# Fitting a helical minibinder to an archaeal winged-helix regulator

The site on this target, a winged helix-turn-helix transcriptional regulator from Nitrososphaerota, poses a problem of mixed chemistry. Its helices present aromatic rings, methionines and leucines, with charged side chains scattered among them. A binder has to cover the greasy surface without crowding it or stranding a charge.

Target sequence, possibly one domain of the protein: MESPWKAMSDDSRRQILILLKEKDMTPTEISKHFQFTMPAISTHLRILKNSDLVVQNKIGKNRIYSLNREKALEMMNFFAGIWDYNLKSLKEFLENQKGGKK

Starting binder, 84 residues: DDDEIDAAFKFFELFLRLQKLIKAIKKYAKNDDGGDKKRKKKVKKKLKFLKKQLKKFRKKFGMKDALRGFLADLEEIRDLLSKQ

A model of the two together, with the target as the first chain:
């Protein structure tokens, strides 16, 4: 499954999530905040949807996107785990670099 | 809750800074940069900034034991860099 950290690594996708925190929006409404083409907006939304960070709902002909608040909250625990692993790895790397010196 | 969502987004920003800092530290430690005081100082400044931001995050949004562990890890990394 696509990891949420990859979906959130793009500045524009993070801005989309911030917009959706405030209000559910259609792609057209989201596009007004960016200088992107509509295909580019659709690609960003697809990536966010595939990572479960946004939910798409159909209301009539419109597709309205919402922030998946539970997934957004879960990502703190997920990133904390990655953070812990990366810091342990870095500490071991640095210890090995100085291992032959006093 | 909007405070919890704000915490999640802020934590992710700090996580991105950590990832970049780890790459910079490994690059500094791998190179035979003996005497490159500017690169070492820049890395230490970024580490200090990240530690300060994590302390602010902990104070504003509450704290789990994991965040306390992260602060201790950053201190240990700083000490290891000082011995390079």
């Amino acid at each position: 499954m696509e990891s949420p950290w990859k979906a959130m690594s793009d500045d524009s996708r993070r801005q989309i999530l911030i917009l959706l925190k405030e209000k559910d929006m259609t792609p057209t409404e989201i596009s007004k905040h960016f200088q992107f083409t509509m295909p580019a907006i659709s690609t960003h939304l697809r990536i966010l949807k595939n990572s479960d960070l946004v939910v798409q709902n159909k209301i009539g002909k419109n597709r309205i996107y919402s922030l998946n608040r539970e997934k957004a909250l879960e990502m703190m625990n997920f990133f904390a785990g990655i953070w812990d692993y990366n810091l342990k790895s870095l500490k071991e790397f640095l210890e090995n670099q100085k291992g032959g010196k006093k | 809750d909007d405070d919890e969502i704000d915490a999640a987004f802020k934590f992710f920003e700090l996580f991105l800074r950590l990832q970049k800092l780890i790459k910079a530290i490994k690059k500094y430690a791998k190179n035979d940069d003996g005497g490159d005081k500017k690169r070492k100082k820049k890395v230490k400044k970024k580490l200090k900034f990240l530690k300060k931001q994590l302390k602010k995050f902990r104070k504003k949004f509450g704290m789990k034991d994991a965040l306390r562990g992260f602060l201790a890890d950053l201190e240990e990394i700083r000490d290891l860099l000082s011995k390079q």

The binder's first helix runs from the target's R69 and K21, past F79 and W83, to F93. Its third helix lies along the target's A80 to K98, and its second also reaches W83.

All structures and binding effects described here are computed, not observed. Each candidate carries one or more swaps in the binder and is compared with the incumbent, the best design so far.

## 1. F9V

Binder F9, in the first helix, rests against the target's M8, L17, I18 and L67. With valine there, predicted binding is essentially unchanged, and the starting design remains the incumbent. V9 keeps target I18 and picks up R14, suggesting that a small hydrophobic side chain can serve as well as the ring.

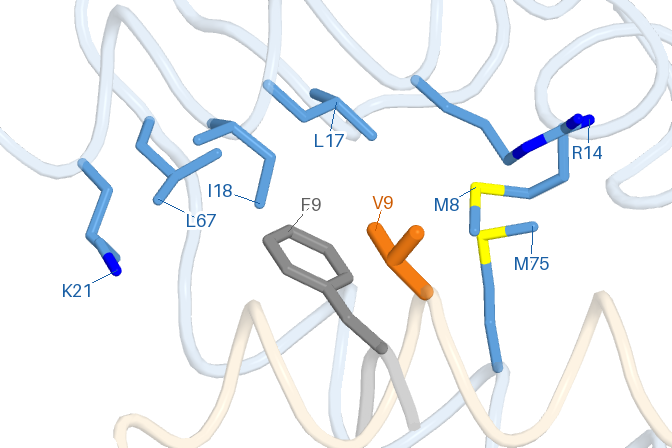
F9V near target M8, R14, L17, I18 and L67, with the old side chain in gray, the new one in orange and target residues in blue. Only one of the repeated predictions is pictured each time, with dashes for its possible hydrogen bonds; the description keeps to bonds found in a majority of the models.

## 2. L18V/Q84S

Binder L18, midway along the first helix, contacts target W83 and L87, while the terminal Q84 only grazes target L94, Q97 and K98. Together the swaps are predicted to be harmful, and no reliable pose emerges. Valine's shorter reach is a plausible cause, but the two effects cannot be separated.

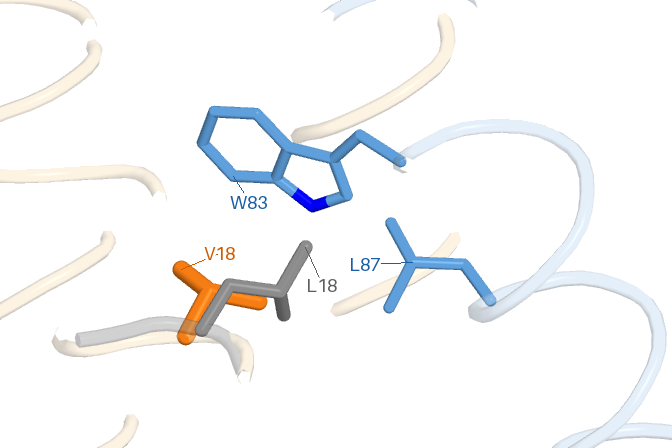
L18V with target W83 and L87.

## 3. F15Y/F70L

Binder F15 lies against target F79, I82 and W83, and F70, in the third helix, covers target A80, W83 and D84. The modelled interface deteriorates. Y15 loses target F79, and L70 trades A80 for L87. Either the added hydroxyl or the missing ring could be responsible.

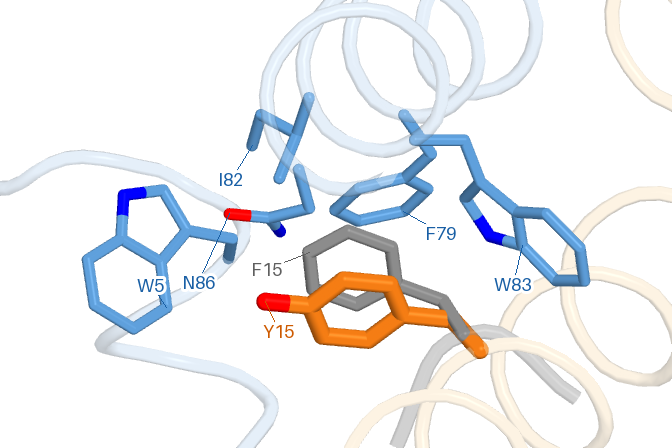
F15Y among target W5, F79, I82, W83 and N86.

## 4. I77F

In the third helix, binder I77 nestles among target L90, K91 and L94. Phenylalanine reduces predicted binding and leaves the complex without a dependable placement. A rigid ring may be too large for the space that isoleucine fills.

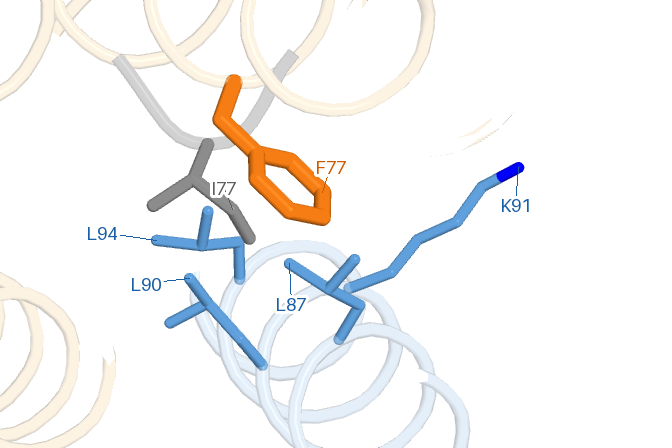
I77F beside target L87, L90, K91 and L94.

## 5. L16A

Binder L16, in the first helix, makes only glancing contact with target R14. Predicted binding is sharply reduced by alanine, and the binder finds no convincing pose. So slight a contact does not explain the result; the leucine may support the binder's own fold.

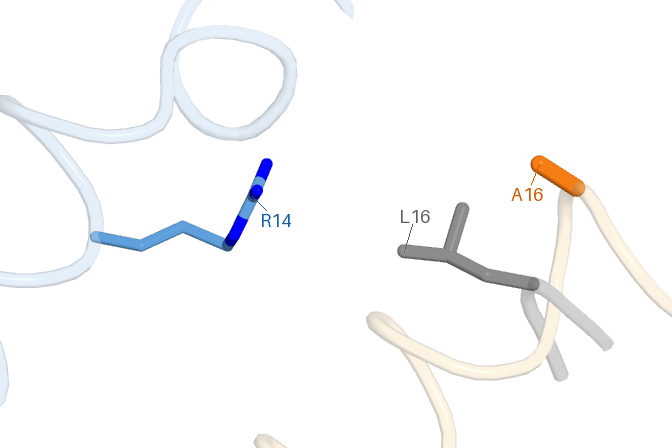
L16A with target R14.

## 6. L18N

This swap puts an amide where binder L18 meets target W83 and L87. It is predicted to be very harmful, with no trustworthy arrangement of the chains. Asparagine is polar and a poorer helix former, so it probably cannot replace leucine against these nonpolar partners.

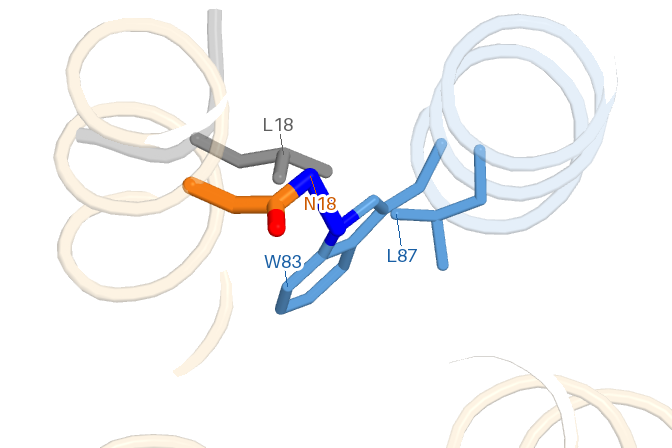
L18N next to target W83 and L87.

## 7. D73F

Binder D73, in the third helix, touches target L87 and forms a salt bridge with K91, while sitting near the like charge of target D84. The modelled interface deteriorates severely, and the pose becomes uncertain. Phenylalanine would remove the repulsion, but losing the salt bridge or adding bulk apparently costs more.

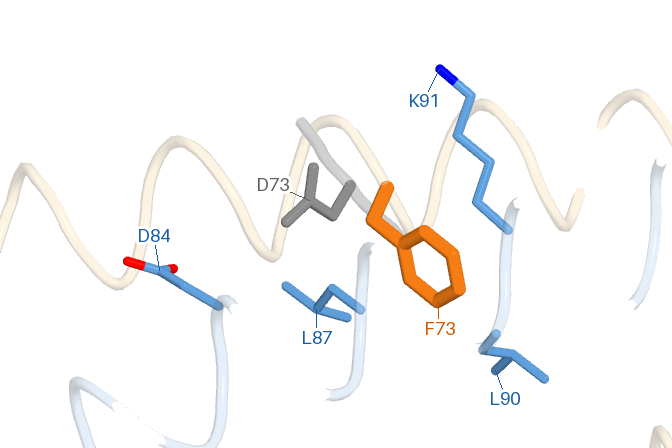
D73F among target D84, L87, L90 and K91.

## 8. L18I/L80F

Binder L18 leans on target W83 and L87, and L80, late in the third helix, on target K91, L94 and E95. Predicted binding is greatly reduced, and no pose can be trusted. Isoleucine branches closer to the backbone than leucine and may fit poorly, although this candidate cannot apportion the loss.

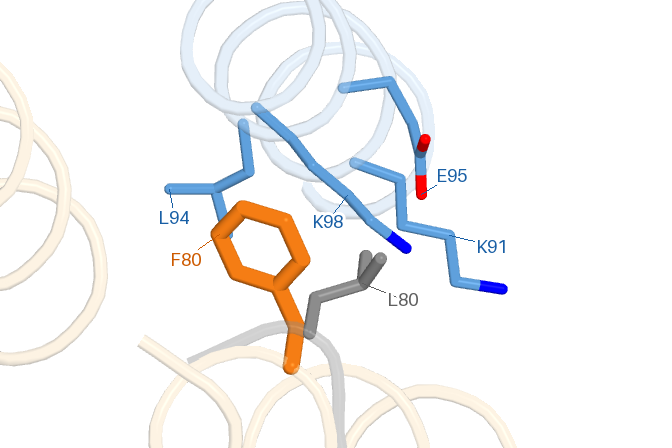
L80F with target K91, L94, E95 and K98.

## 9. F12R

The ring of binder F12, in the first helix, is surrounded by target W5, M8, S9, R14 and F79. Arginine is predicted to be highly harmful and yields no reliable complex. The likely reason is that it brings a positive charge into a largely nonpolar pocket already bordered by an arginine.

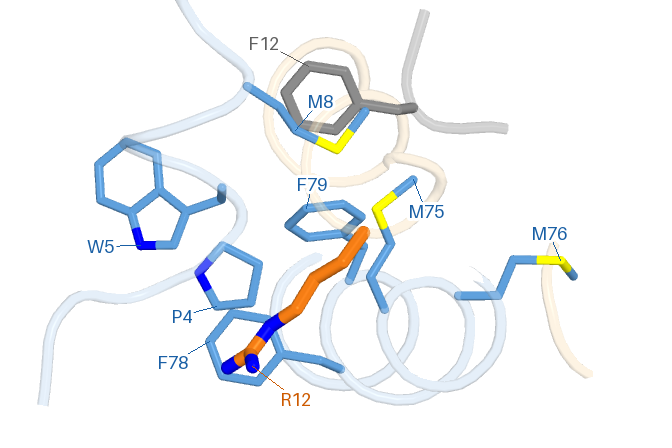
F12R laid onto the earlier design's pose, with target W5, M8, M75, M76 and F79.

## 10. F15G

Glycine removes the entire side chain with which binder F15 contacts target F79, I82 and W83. The modelled interface improves, and this candidate becomes the incumbent.

G15 only brushes target W5 and W83. Binder Q19 gives up its hydrogen bond to target N86 and settles against W5. Binder E4 gains target L73, and binder D73 replaces L80 in packing against target K91. A ring at position 15 may hinder the seating of the helix, which would also fit the tyrosine candidate, but the contacts do not establish this.

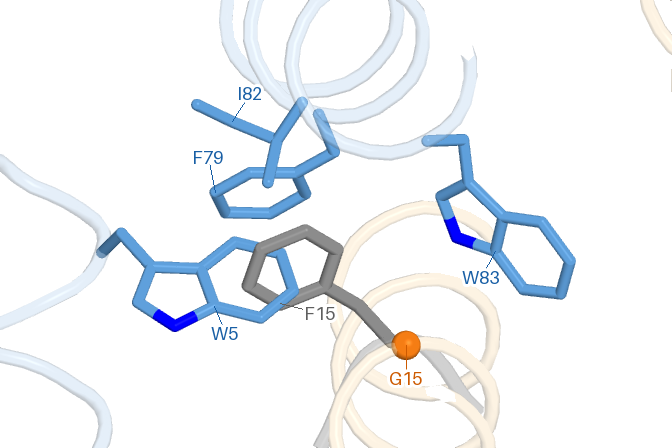
F15G near target W5, F79, I82 and W83.

## 11. E4I

At the start of the first helix, binder E4 rests on target L73. Isoleucine is predicted to be harmless but no advance, so the incumbent stands. I4 touches target A72 instead, and binder I5 loses target L73. Extra hydrophobicity at this edge seems merely to exchange contacts.

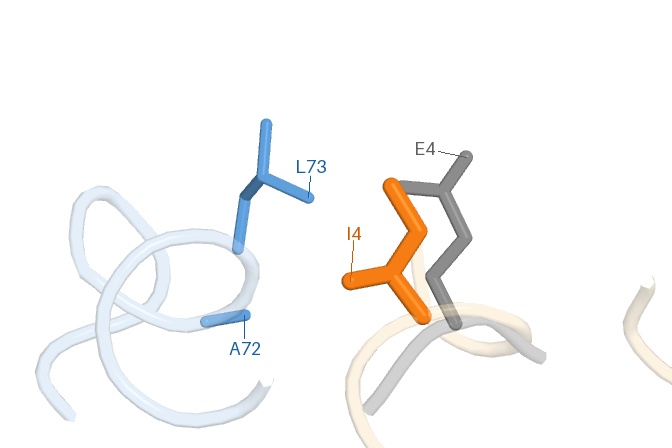
E4I with target A72 and L73.

## 12. A8L/F9V

Binder A8 touches only target M76, and its neighbour F9 lies against target M8, L17 and I18. Predicted binding is greatly improved, and both swaps join F15G in the new incumbent.

L8 spreads across target M8, A72, M75, M76 and F79, while V9 meets R14 and I18. Binder E13 gains a salt bridge to target R14, and binder I5 shifts from target R69 and L73 toward L17. Leucine probably fills a hydrophobic hollow that alanine leaves open. F9V alone is neutral in the starting design, which points toward A8L, but leucine is not tested alone and may need the room that valine frees.

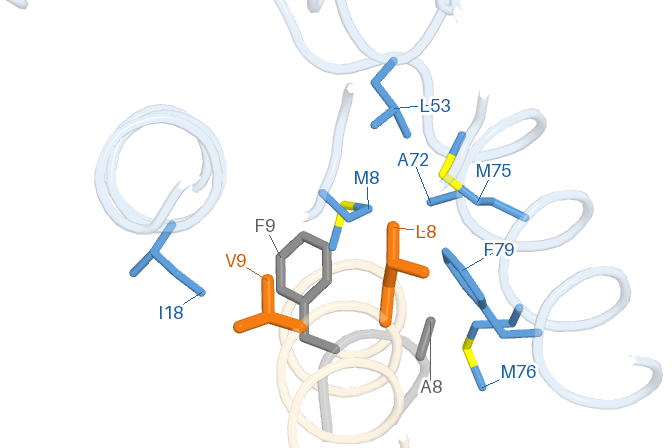
A8L/F9V among target M8, I18, A72, M75, M76 and F79.

## 13. L80F

Here the swap at binder L80, which contacts target K91, L94 and E95, is made alone. Predicted binding is about unchanged, and the incumbent keeps its leucine. F80 retains target L94 and reaches K98, apparently finding room toward the end of the site. This tolerance casts suspicion on L18I in candidate 8, though the background differs.

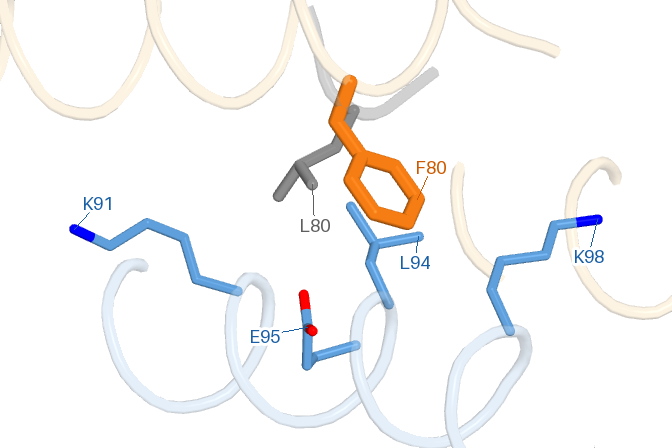
L80F alongside target K91, L94, E95 and K98.

## 14. L8F/F70L

Binder L8 sits among target M8, A72, M75, M76 and F79, and binder F70 spans target A80, W83, D84 and L87. The modelled interface deteriorates markedly. F8 keeps the leucine's partners and adds target L53, while L70 loses A80 and L87. The hollow may be overfilled, or the ring at 70 may be missed. F70L also appears in the weaker candidate 3, but neither isolates it.

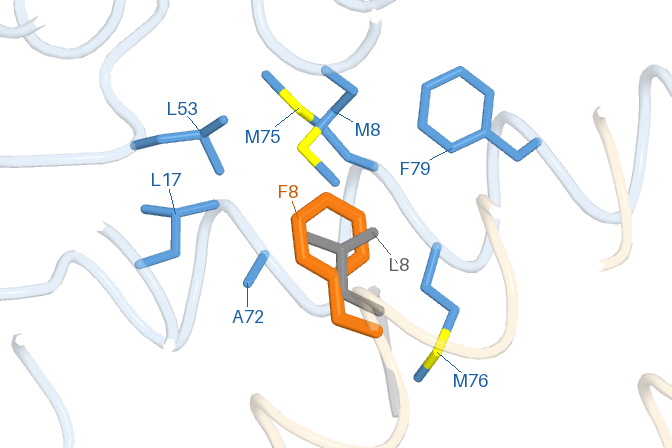
L8F with target M8, L53, A72, M75, M76 and F79.

## 15. K26E

Toward the end of the first helix, binder K26 lies across target L90 and F93. Reversing its charge is predicted to be harmless, without displacing the incumbent. E26 keeps target F93 and lets go of L90. The lysine has no salt bridge to the target, which may be why the sign matters little.

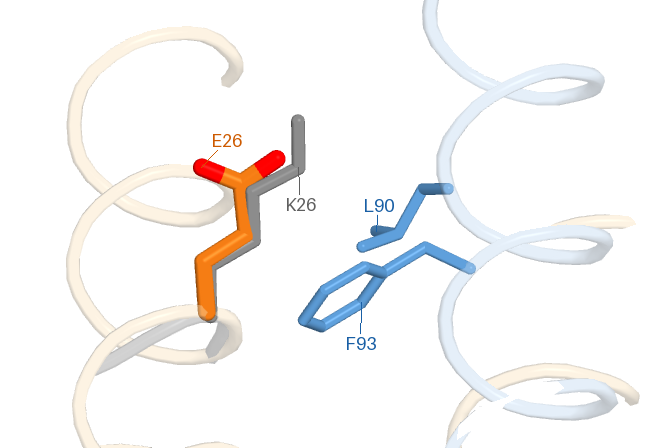
K26E beside target L90 and F93.

## 16. L80I

An isomer replaces binder L80 against target K91, L94 and E95. Predicted binding is strongly reduced. I80 keeps the same partners, but contacts disappear elsewhere: binder Q19 with target W5, binder L54 with target W83, and binder F70 with target A80. Since phenylalanine is tolerated, size is an unlikely cause. Branching next to the backbone may instead disturb how the helices sit.

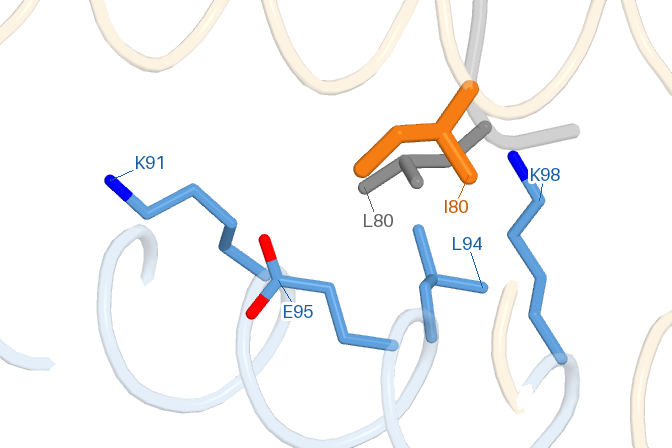
L80I near target K91, L94, E95 and K98.

## 17. D73P

Binder D73 contacts target L87 and K91, pairing its charge with the lysine despite nearby target D84. Proline is predicted to be very harmful. P73 retains only target L87, and binder K30 and L54 lose target F93 and W83, respectively. Proline probably distorts the helix, and like phenylalanine it forfeits the salt bridge, a possible common cause.

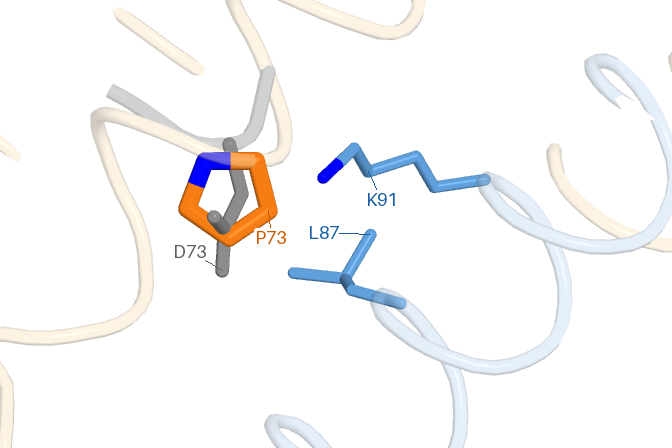
D73P with target L87 and K91.

## 18. E4G/L18F

Binder E4 now touches target R69 and L73, while binder L18 still meets target W83 and L87. With both swapped, the modelled interface deteriorates badly. G4 merely skims target A72, and F18 keeps the leucine's partners. Binder I5 loses target K21, and binder L80 loses target K91. Glycine may loosen the start of the helix, or the ring may wedge the chains apart; neither swap is isolated.

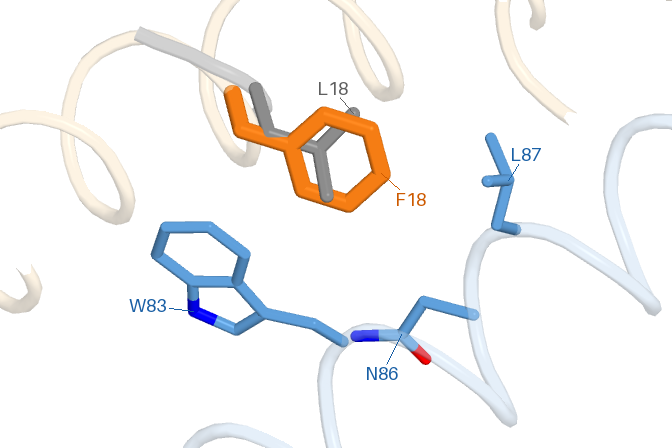
L18F beside target W83, N86 and L87.

## The resulting design

The best design is candidate 12, carrying A8L/F9V/F15G. Its predicted binding is greatly improved over the start, and its interface is modelled with confidence.

Final sequence: DDDEIDALVKFFELGLRLQKLIKAIKKYAKNDDGGDKKRKKKVKKKLKFLKKQLKKFRKKFGMKDALRGFLADLEEIRDLLSKQ

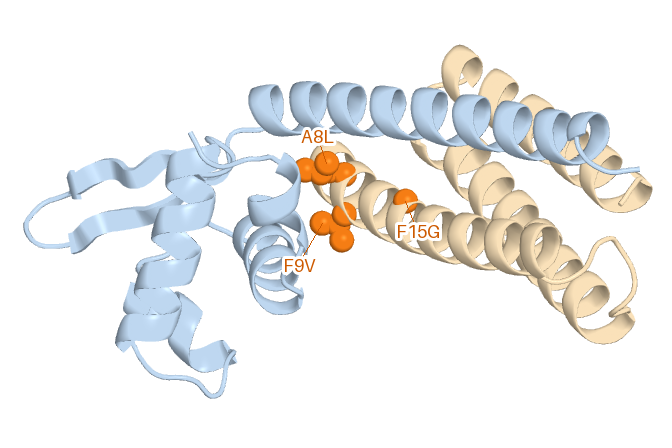
The final complex, with the target in pale blue, the binder in pale orange and side chains that differ from the start as orange spheres.

## What this target wants

The predictions favor hydrophobic side chains matched in shape to each patch. At one end, binder L8, paired with a small V9, fills the hollow around target M75, M76 and F79, while binder F12 occupies the pocket by target W5. In the middle, binder F11, L18 and F70 gather around target W83, with glycine preferred to phenylalanine at binder position 15. Farther along, binder I22, I25, I77 and L80 cover the target's L90 to L94 stretch, although I22 and I25, like F11, remain untested.

The models also favor keeping aspartate at binder position 73 opposite target K91. Salt bridges from binder D6, E13 and E76 to target K21, R14 and K91 are present but not probed. Binder positions 4 and 26 accept isoleucine and glutamate, respectively, without predicted gain.

In the binder, the predictions argue against arginine at 12, alanine at 16, asparagine at 18, phenylalanine or proline at 73, phenylalanine at 77 and isoleucine at 80. Every candidate that replaces L18 or F70 fares worse, though only L18N is tested alone, so leucine and phenylalanine remain the favored choices at those positions.